# Nanobody variants against a bacterial aminoglycoside nucleotidyltransferase

Target, aminoglycoside nucleotidyltransferase: MKSEDVLQIVTWLERAEIPVWLDGGWGVDALLSQQTRSHSDLDLVVRLEDAGQIEQTLAIYQFAIILNELPTRFVMKDANCRSVDFHTVQQDSSGQLIQVLQDGSPFHYPQDSLAGQGRIDSNVISCITPEAQMLCHTGYNPQAKDIHDVRLLQQYFNLPLPEEYVGVVTGSE

Starting nanobody, numbered sequentially along the chain: QLQLVESGGGLVQAGGSMRLSCAASRNVVNQQVGWHRQAPGKQRELVAKIVRSSTDYADSVKGRFTISRDNTKNTVYLQMNSLKVEDTAVYYCAAIEFRSGNAYWGQGTQVTVSS

Computed backbone of the complex, before any changes:
């Protein structure tokens, strides 16, 4: 997934009046305004209510759903192996932002998690916040790409390390 | 793959206590582990969950049930006190990895509360 692919996909969705927020590795690099590593796919946070319109919009560009785990998430892929992982969000009864997990329980986003702003190739783009990014790196065993991203989030935004990363984020490779 | 095995179910009188165990085939300290139950003809519902040291409970079991973890045994427990007939269900253990979408379920253990 190249930066021009990210911008193209986001442009198609925004022209359809679908708000999107960069998540995952591209979201971290956008917050830093530089590409720090290669990314195989694109992660987006989207509203659950927009899932049907997202599918219809990207179907015009020959994307198809290859994984349906709604309401939690879904994955779309095109003929050129461009893969987009959509993480859905909704508000609970108190107005807090949640993602419903596969067991029906809520994952709670921090306050203002959709207020992030970053840059891809000088283009301003909506992102989840650095605080939301750090929390989204929890709840699973870290891999090398996660350690890379968490180190940058800590360093650039002065964020505390999650427990999964204590003693793991200590140096070079 | 991560495997989960529930045990500790059976028959208990109303007002009694029972402890369920969920044995994992590997360490699950970084995953969310939850207990769910399904009564006959009902949808499966989350009863309790634990993520590291943070716990949460369904309103119907608050103050009666306690979820806990022993990481040296890769085991998550559900202590059930003051049991009611409406607690009768098959109880399932589940582990969830955030973001990857991976979810793992046990086969379930029957809990029957008699009056």
């Amino acid at each position: 997934m190249k930066s021009e692919d990210v911008l193209q996909i986001v442009t198609w969705l925004e022209r359809a009046e679908i708000p999107v927020w960069l998540d995952g590795g591209w979201g971290v690099d956008a917050l830093l305004s530089q590409q720090t590593r290669s990314h195989s796919d694109l992660d987006l946070v989207v509203r659950l209510e927009d899932a049907g319109q997202i599918e219809q919009t990207l179907a015009i560009y020959q994307f198809a759903i290859i994984l349906n785990e709604l309401p939690t998430r879904f994955v779309m892929k095109d003929a050129n192996c461009r893969s987009v992982d959509f993480h859905t969000v909704q508000q609970d009864s108190s107005g807090q932002l949640i993602q419903v997990l596969q067991d029906g329980s809520p994952f709670h986003y921090p306050q203002d998690s959709l207020a992030g702003q970053g840059r891809i190739d000088s283009n301003v783009i909506s992102c989840i916040t650095p605080e939301a990014q750090m929390l989204c790196h929890t709840g699973y065993n870290p891999q090398a790409k996660d350690i890379h991203d968490v180190r940058l989030l800590q360093q650039y935004f002065n964020l505390p390390l999650p427990e999964e990363y204590v003693g793991v984020v200590t140096g070079s490779e | 793959q991560l495997q989960l095995v529930e045990s500790g179910g059976g028959l208990v009188q109303a007002g009694g206590s029972m402890r369920l165990s969920c044995a994992a085939s590997r360490n699950v300290v970084n995953q969310q582990v939850g207990w769910h139950r399904q009564a006959p003809g009902k949808q499966r519902e989350l009863v309790a969950k634990i993520v590291r040291s943070s716990t949460d409970y369904a309103d119907s079991v608050k103050g009666r049930f306690t979820i806990s973890r022993d990481n040296t045994k890769n085991t998550v427990y559900l202590q059930m006190n003051s049991l009611k007939v409406e607690d009768t269900a098959v109880y399932y253990c589940a582990a969830i990895e955030f973001r990857s979408g991976n979810a793992y379920w046990g086969q379930g253990t029957q809990v029957t509360v008699s009056s």

All structures and binding outcomes here are computed predictions, not measurements.

## Q31Y, Q32I, V51R and S54R

Consider four binder mutations together. In CDR1, Gln31 grazes target Gly139, Tyr140 and Asn141, while Gln32 hydrogen-bonds to target Asp103 and Ser105. Val51 and Ser54 in CDR2 make no lasting contact. Predicted affinity is about level with the start, which remains the parent (the best design so far).

Ile32 loses the hydrogen bonds, Arg51 rests against target Gly139, Tyr31 stays peripheral and Arg54 finds no partner. Gains and losses may cancel.

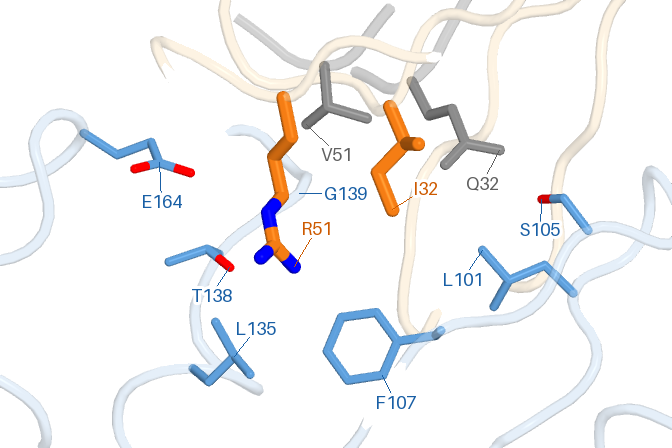
Q32I and V51R near target Leu101, Ser105 and Gly139, with old side chains gray, new ones orange and target residues blue. Each close-up shows one of several predicted models, with close polar atoms joined by dashes; the text goes by what most predictions agree on, which may be fewer bonds.

## R99M

In CDR3, Arg99 forms a salt bridge with target Asp23, hydrogen-bonds to Gln99 and Tyr109, and lies against His87 and Cys136. With methionine here, the design is predicted to underperform the parent by a wide margin.

No reliable binding pose emerges. Methionine is long but lacks the charge and hydrogen-bond donors that this polar site probably requires.

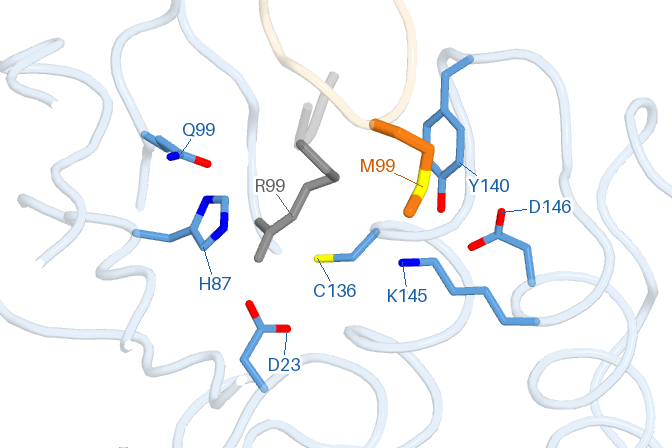
R99M laid onto the parent's pose, near target Asp23, His87 and Gln99.

## I96F

Ile96 in CDR3 sits against target Leu101 and Asp103. For the I96F variant, we'd expect much weaker binding than the parent's.

The binder cannot be placed with confidence. Both side chains are hydrophobic, so the ring's size or shape is the likely problem.

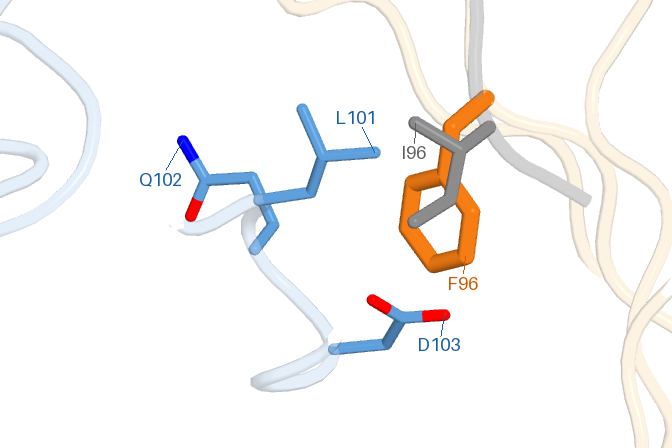
I96F beside target Leu101, Gln102 and Asp103.

## S100I

Consider S100I, at a CDR3 serine with a backbone hydrogen bond to target Arg73. Relative to the parent, predicted affinity is raised, and this design becomes the new parent.

Ile100 trades that bond for packing against target Tyr140, and binder Arg99 gains packing with target Gln99. Covering the aromatic ring with a nonpolar side chain plausibly outweighs the lost bond.

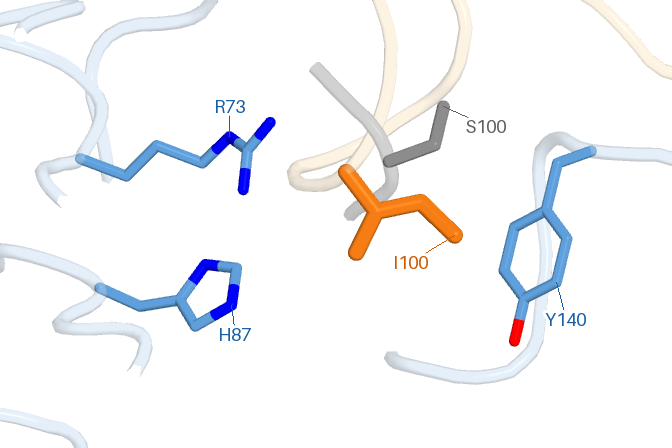
S100I with target Arg73, His87 and Tyr140.

## I96K

Binder Ile96, which now touches target Leu101, Gln102 and Asp103, becomes lysine. In the predictions, this design falls far short of the parent.

It has no dependable pose. Although target Asp103 offers an opposite charge, partly burying lysine beside Leu101 may cost more than any pairing returns.

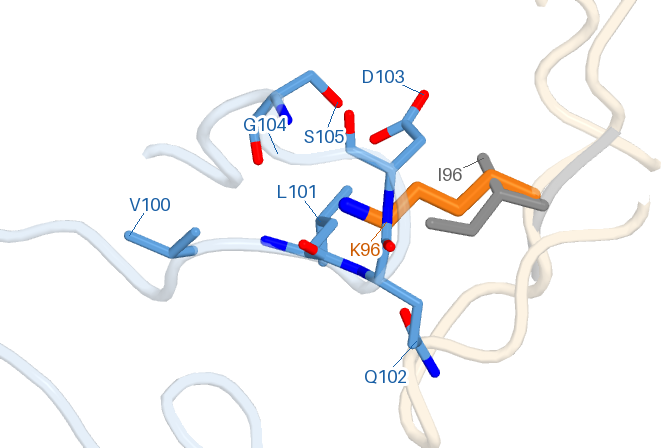
I96K laid onto the parent's pose, near target Leu101, Gln102 and Asp103.

## Q32I

This design isolates the mutation of binder Gln32, the hydrogen-bond partner of target Asp103 and Ser105. We'd expect it to bind more weakly than the parent.

Ile32 only brushes target Leu101 and Gly139. Binder Leu46 and Lys49 pick up contacts, but these apparently cannot replace the amide's hydrogen bonds. The accompanying mutations may have masked this cost in the first design.

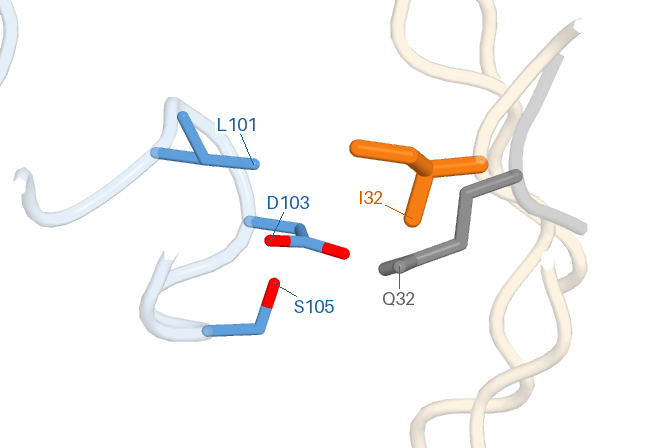
Q32I with target Leu101, Asp103 and Ser105.

## Q31D

Consider Q31D, at a CDR1 residue in faint contact with target Gly139 and Asn141. Modelled affinity drops sharply relative to the parent.

No convincing pose results, and such light contacts do not explain the loss. Tyrosine is tolerated here in combination, so aspartate's charge or its effect on the loop may be responsible.

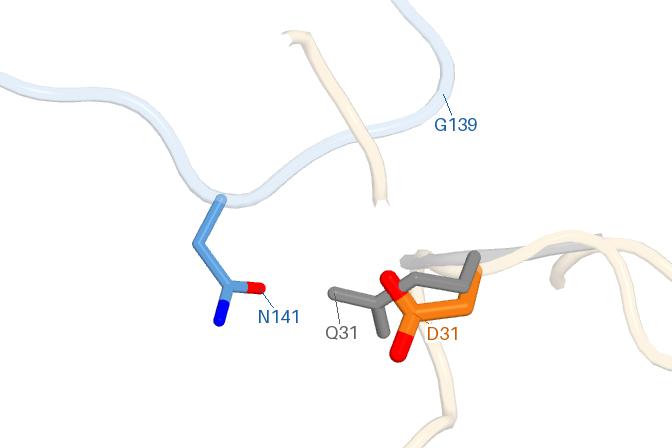
Q31D laid onto the parent's pose, beside target Gly139 and Asn141.

## I96F

Phenylalanine again replaces binder Ile96, this time in the Ile100 parent, where the residue meets target Leu101, Gln102 and Asp103. The design is predicted to underperform the parent badly.

Phe96 keeps target Gln102 and Asp103 but loses Leu101, and binder Asn30 and Ser53 also lose contacts. The ring seems to fit poorly enough to disturb other loops.

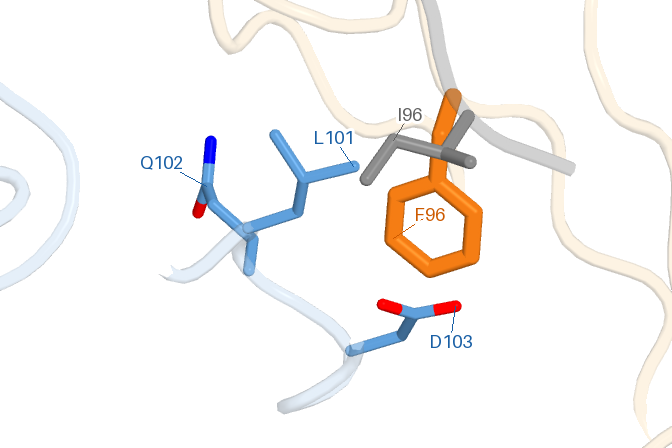
I96F with target Leu101, Gln102 and Asp103.

## I96A

Alanine shortens the same binder side chain, which faces target Leu101, Gln102 and Asp103. For this variant, we'd expect weaker binding than the parent's.

Ala96 retains target Leu101 and Asp103 but loses Gln102, and binder Gln32 loses its bond to Asp103. The penalty is milder than with phenylalanine or lysine, suggesting that underfilling this spot is less harmful than adding bulk or charge.

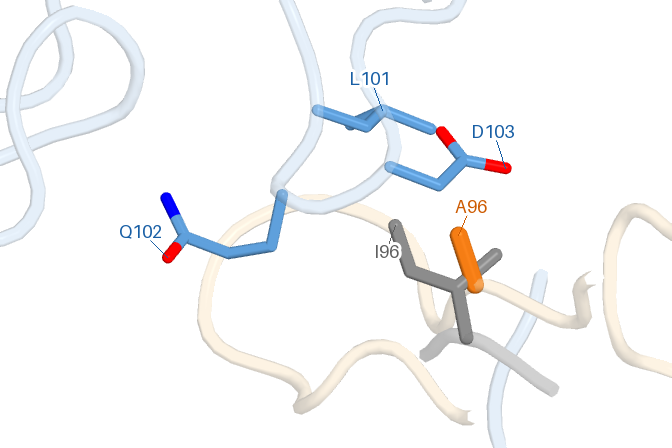
I96A facing target Leu101, Gln102 and Asp103.

## R52L

Consider R52L in CDR2, where Arg52 lies along the target's helical Glu163 and Glu164 and forms a salt bridge with Glu163. Predicted affinity is lower than the parent's.

Leu52 still touches both glutamates but cannot pair with their charge. Packing alone appears to serve this acidic patch less well.

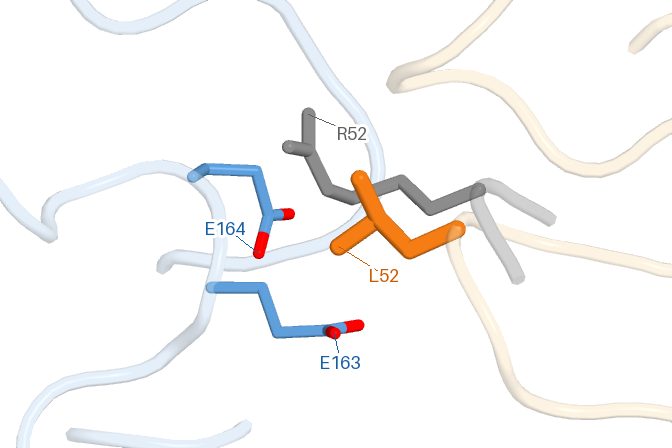
R52L beside target Glu163 and Glu164.

## E97G

Glycine replaces CDR3 Glu97, which rests on target Tyr140. The computed result puts this design far behind the parent.

The modelling finds no trustworthy pose. Glycine removes the side chain and may also loosen the loop that presents binder Phe98 and Arg99.

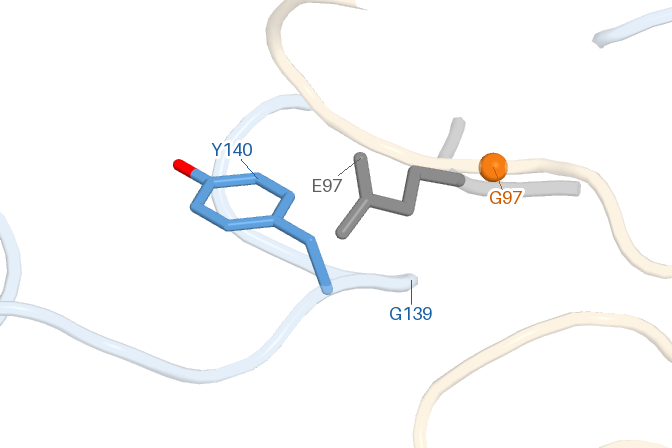
E97G laid onto the parent's pose, near target Gly139 and Tyr140.

## N30G, F98G, R99G and A103I

Binder Asn30 and Phe98 make backbone-to-backbone hydrogen bonds with target Tyr140 and Gly139, respectively, and Phe98 also nestles against target Leu101 and Phe107. Binder Arg99 pairs with target Asp23, and Ala103 touches target Gln102. With all four mutated, we'd expect far weaker binding than the parent's.

No pose is well supported. Lost side chains and a more flexible backbone probably both contribute, but the effects cannot be separated.

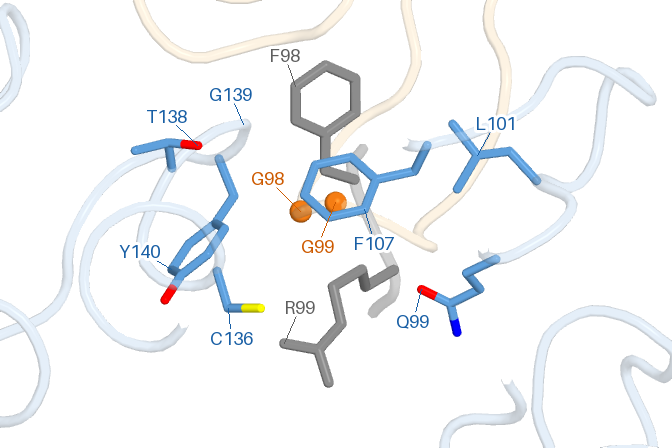
R99G and F98G with target Gln99, Leu101, Phe107 and Gly139.

## E97M

Consider methionine in place of binder Glu97, the neighbour of target Tyr140. Predicted affinity is greatly lowered relative to the parent.

The binder shifts, leaving Met97 skimming target Phe107 and Leu135, while binder Asn30 loses its bonds to target Tyr140 and Asn141. A side chain of similar length is apparently not enough to hold the original arrangement.

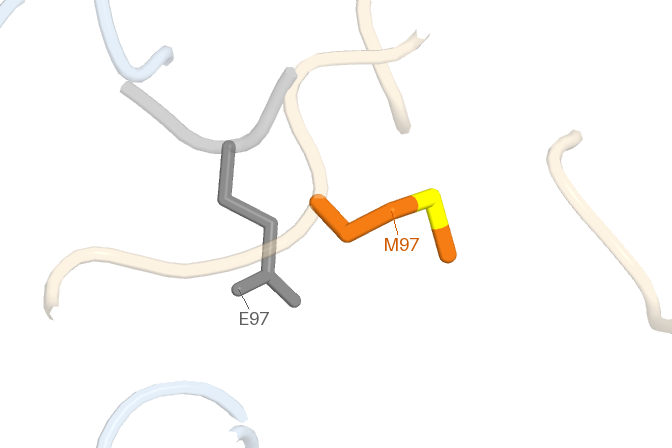
E97M, with the parent binder laid onto the new pose and no target residue close enough to draw.

## S54R, E97V, I100G and N102R

In the parent, Ser54 has no stable partner, Glu97 and Ile100 both lean on target Tyr140, and Asn102 grazes target Glu69 and Gln102. This set of mutations is predicted to outperform the parent, and all four carry forward.

Arg54 forms salt bridges with target Glu163 and Glu164 and touches Thr138, while binder Arg52 gives up its own bridge. Val97 and Gly100 make only light contact, and Arg102 makes none that lasts. The new charge pairs may explain the gain, but no design isolates S54R, and the same arginine goes unpaired in the first design.

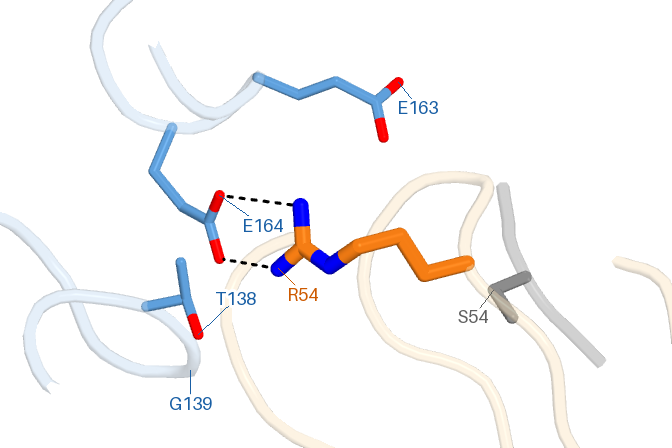
S54R with target Thr138, Glu163 and Glu164.

## V97E

Binder Val97, only just in reach of target Gly139 and Tyr140, returns to glutamate. We'd expect stronger binding than the parent's, and this design takes its place.

Glu97 settles against target Tyr140 again. Binder Arg99 and Gly101 gain backbone hydrogen bonds to target His87 and Glu69, respectively. Glutamate seems to seat CDR3 better than valine, methionine or glycine, although it shows no salt bridge to the target.

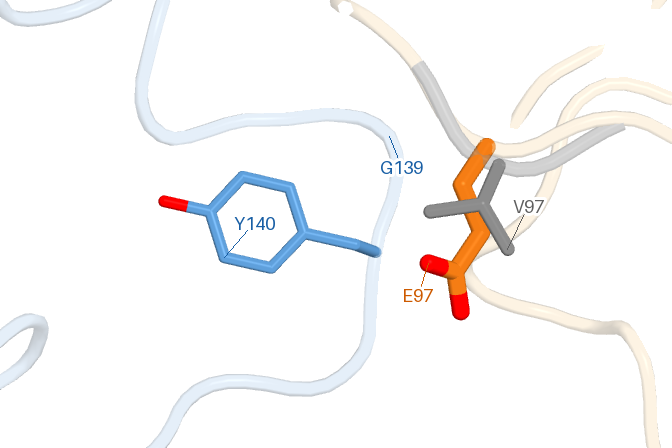
V97E beside target Gly139 and Tyr140.

## R52G

Consider R52G, where binder Arg52 still lies against target Glu163 and Glu164, now without a salt bridge. Predicted affinity is lowered, so the parent stays.

Gly52 hardly reaches Glu163, and binder Asn30, Ile96 and Glu97 lose packing. Since leucine also falls short, arginine probably contributes both reach and a favorable charge.

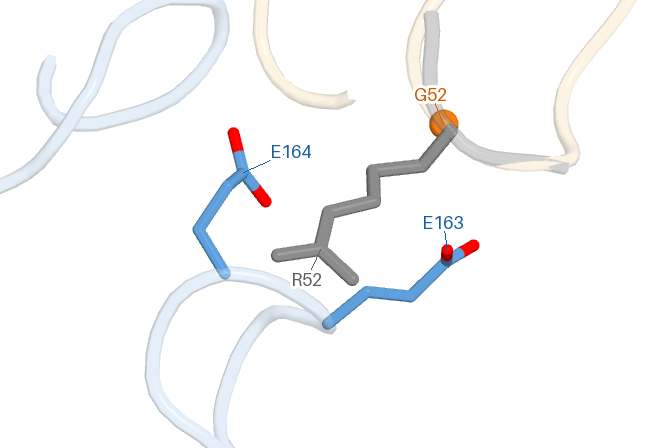
R52G near target Glu163 and Glu164.

## The final design

The best design is the V97E variant, which differs from the start by S54R, S100G and N102R and is predicted to bind far better.

Final sequence: QLQLVESGGGLVQAGGSMRLSCAASRNVVNQQVGWHRQAPGKQRELVAKIVRSRTDYADSVKGRFTISRDNTKNTVYLQMNSLKVEDTAVYYCAAIEFRGGRAYWGQGTQVTVSS

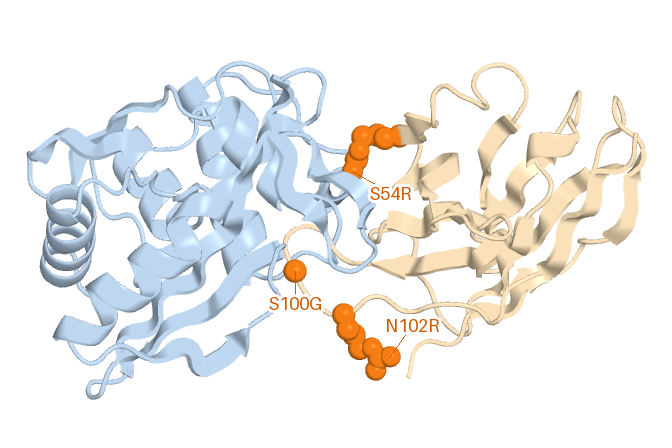
The whole final complex, with the target pale blue, the binder pale orange and side chains that differ from the start as orange spheres.

## What this target wants from a binder

The predictions favor a CDR3 core of Ile96, Glu97, Phe98 and Arg99. Position 96 suits a medium, branched hydrophobe against target Leu101, and position 97 a glutamate against target Tyr140. Phe98 supplies a ring for target Leu101 and Phe107, though it is never mutated alone. Position 99 calls for arginine's charge and donors, directed at target Asp23, Gln99 and Tyr109.

In CDR1, the models favor neutral polar residues: Asn30 bonding to target Tyr140 and Asn141, and Gln32 to target Ser105. In CDR2, they favor arginines at 52 and 54, facing target Glu163 and Glu164. Binder position 100 is more permissive, with isoleucine and glycine each appearing in an improved design.

In the binder, the predictions argue against aromatic, charged or very small residues at 96, glycine or hydrophobes at 97, aspartate at 31, isoleucine at 32, and losing the arginine at 52 or 99.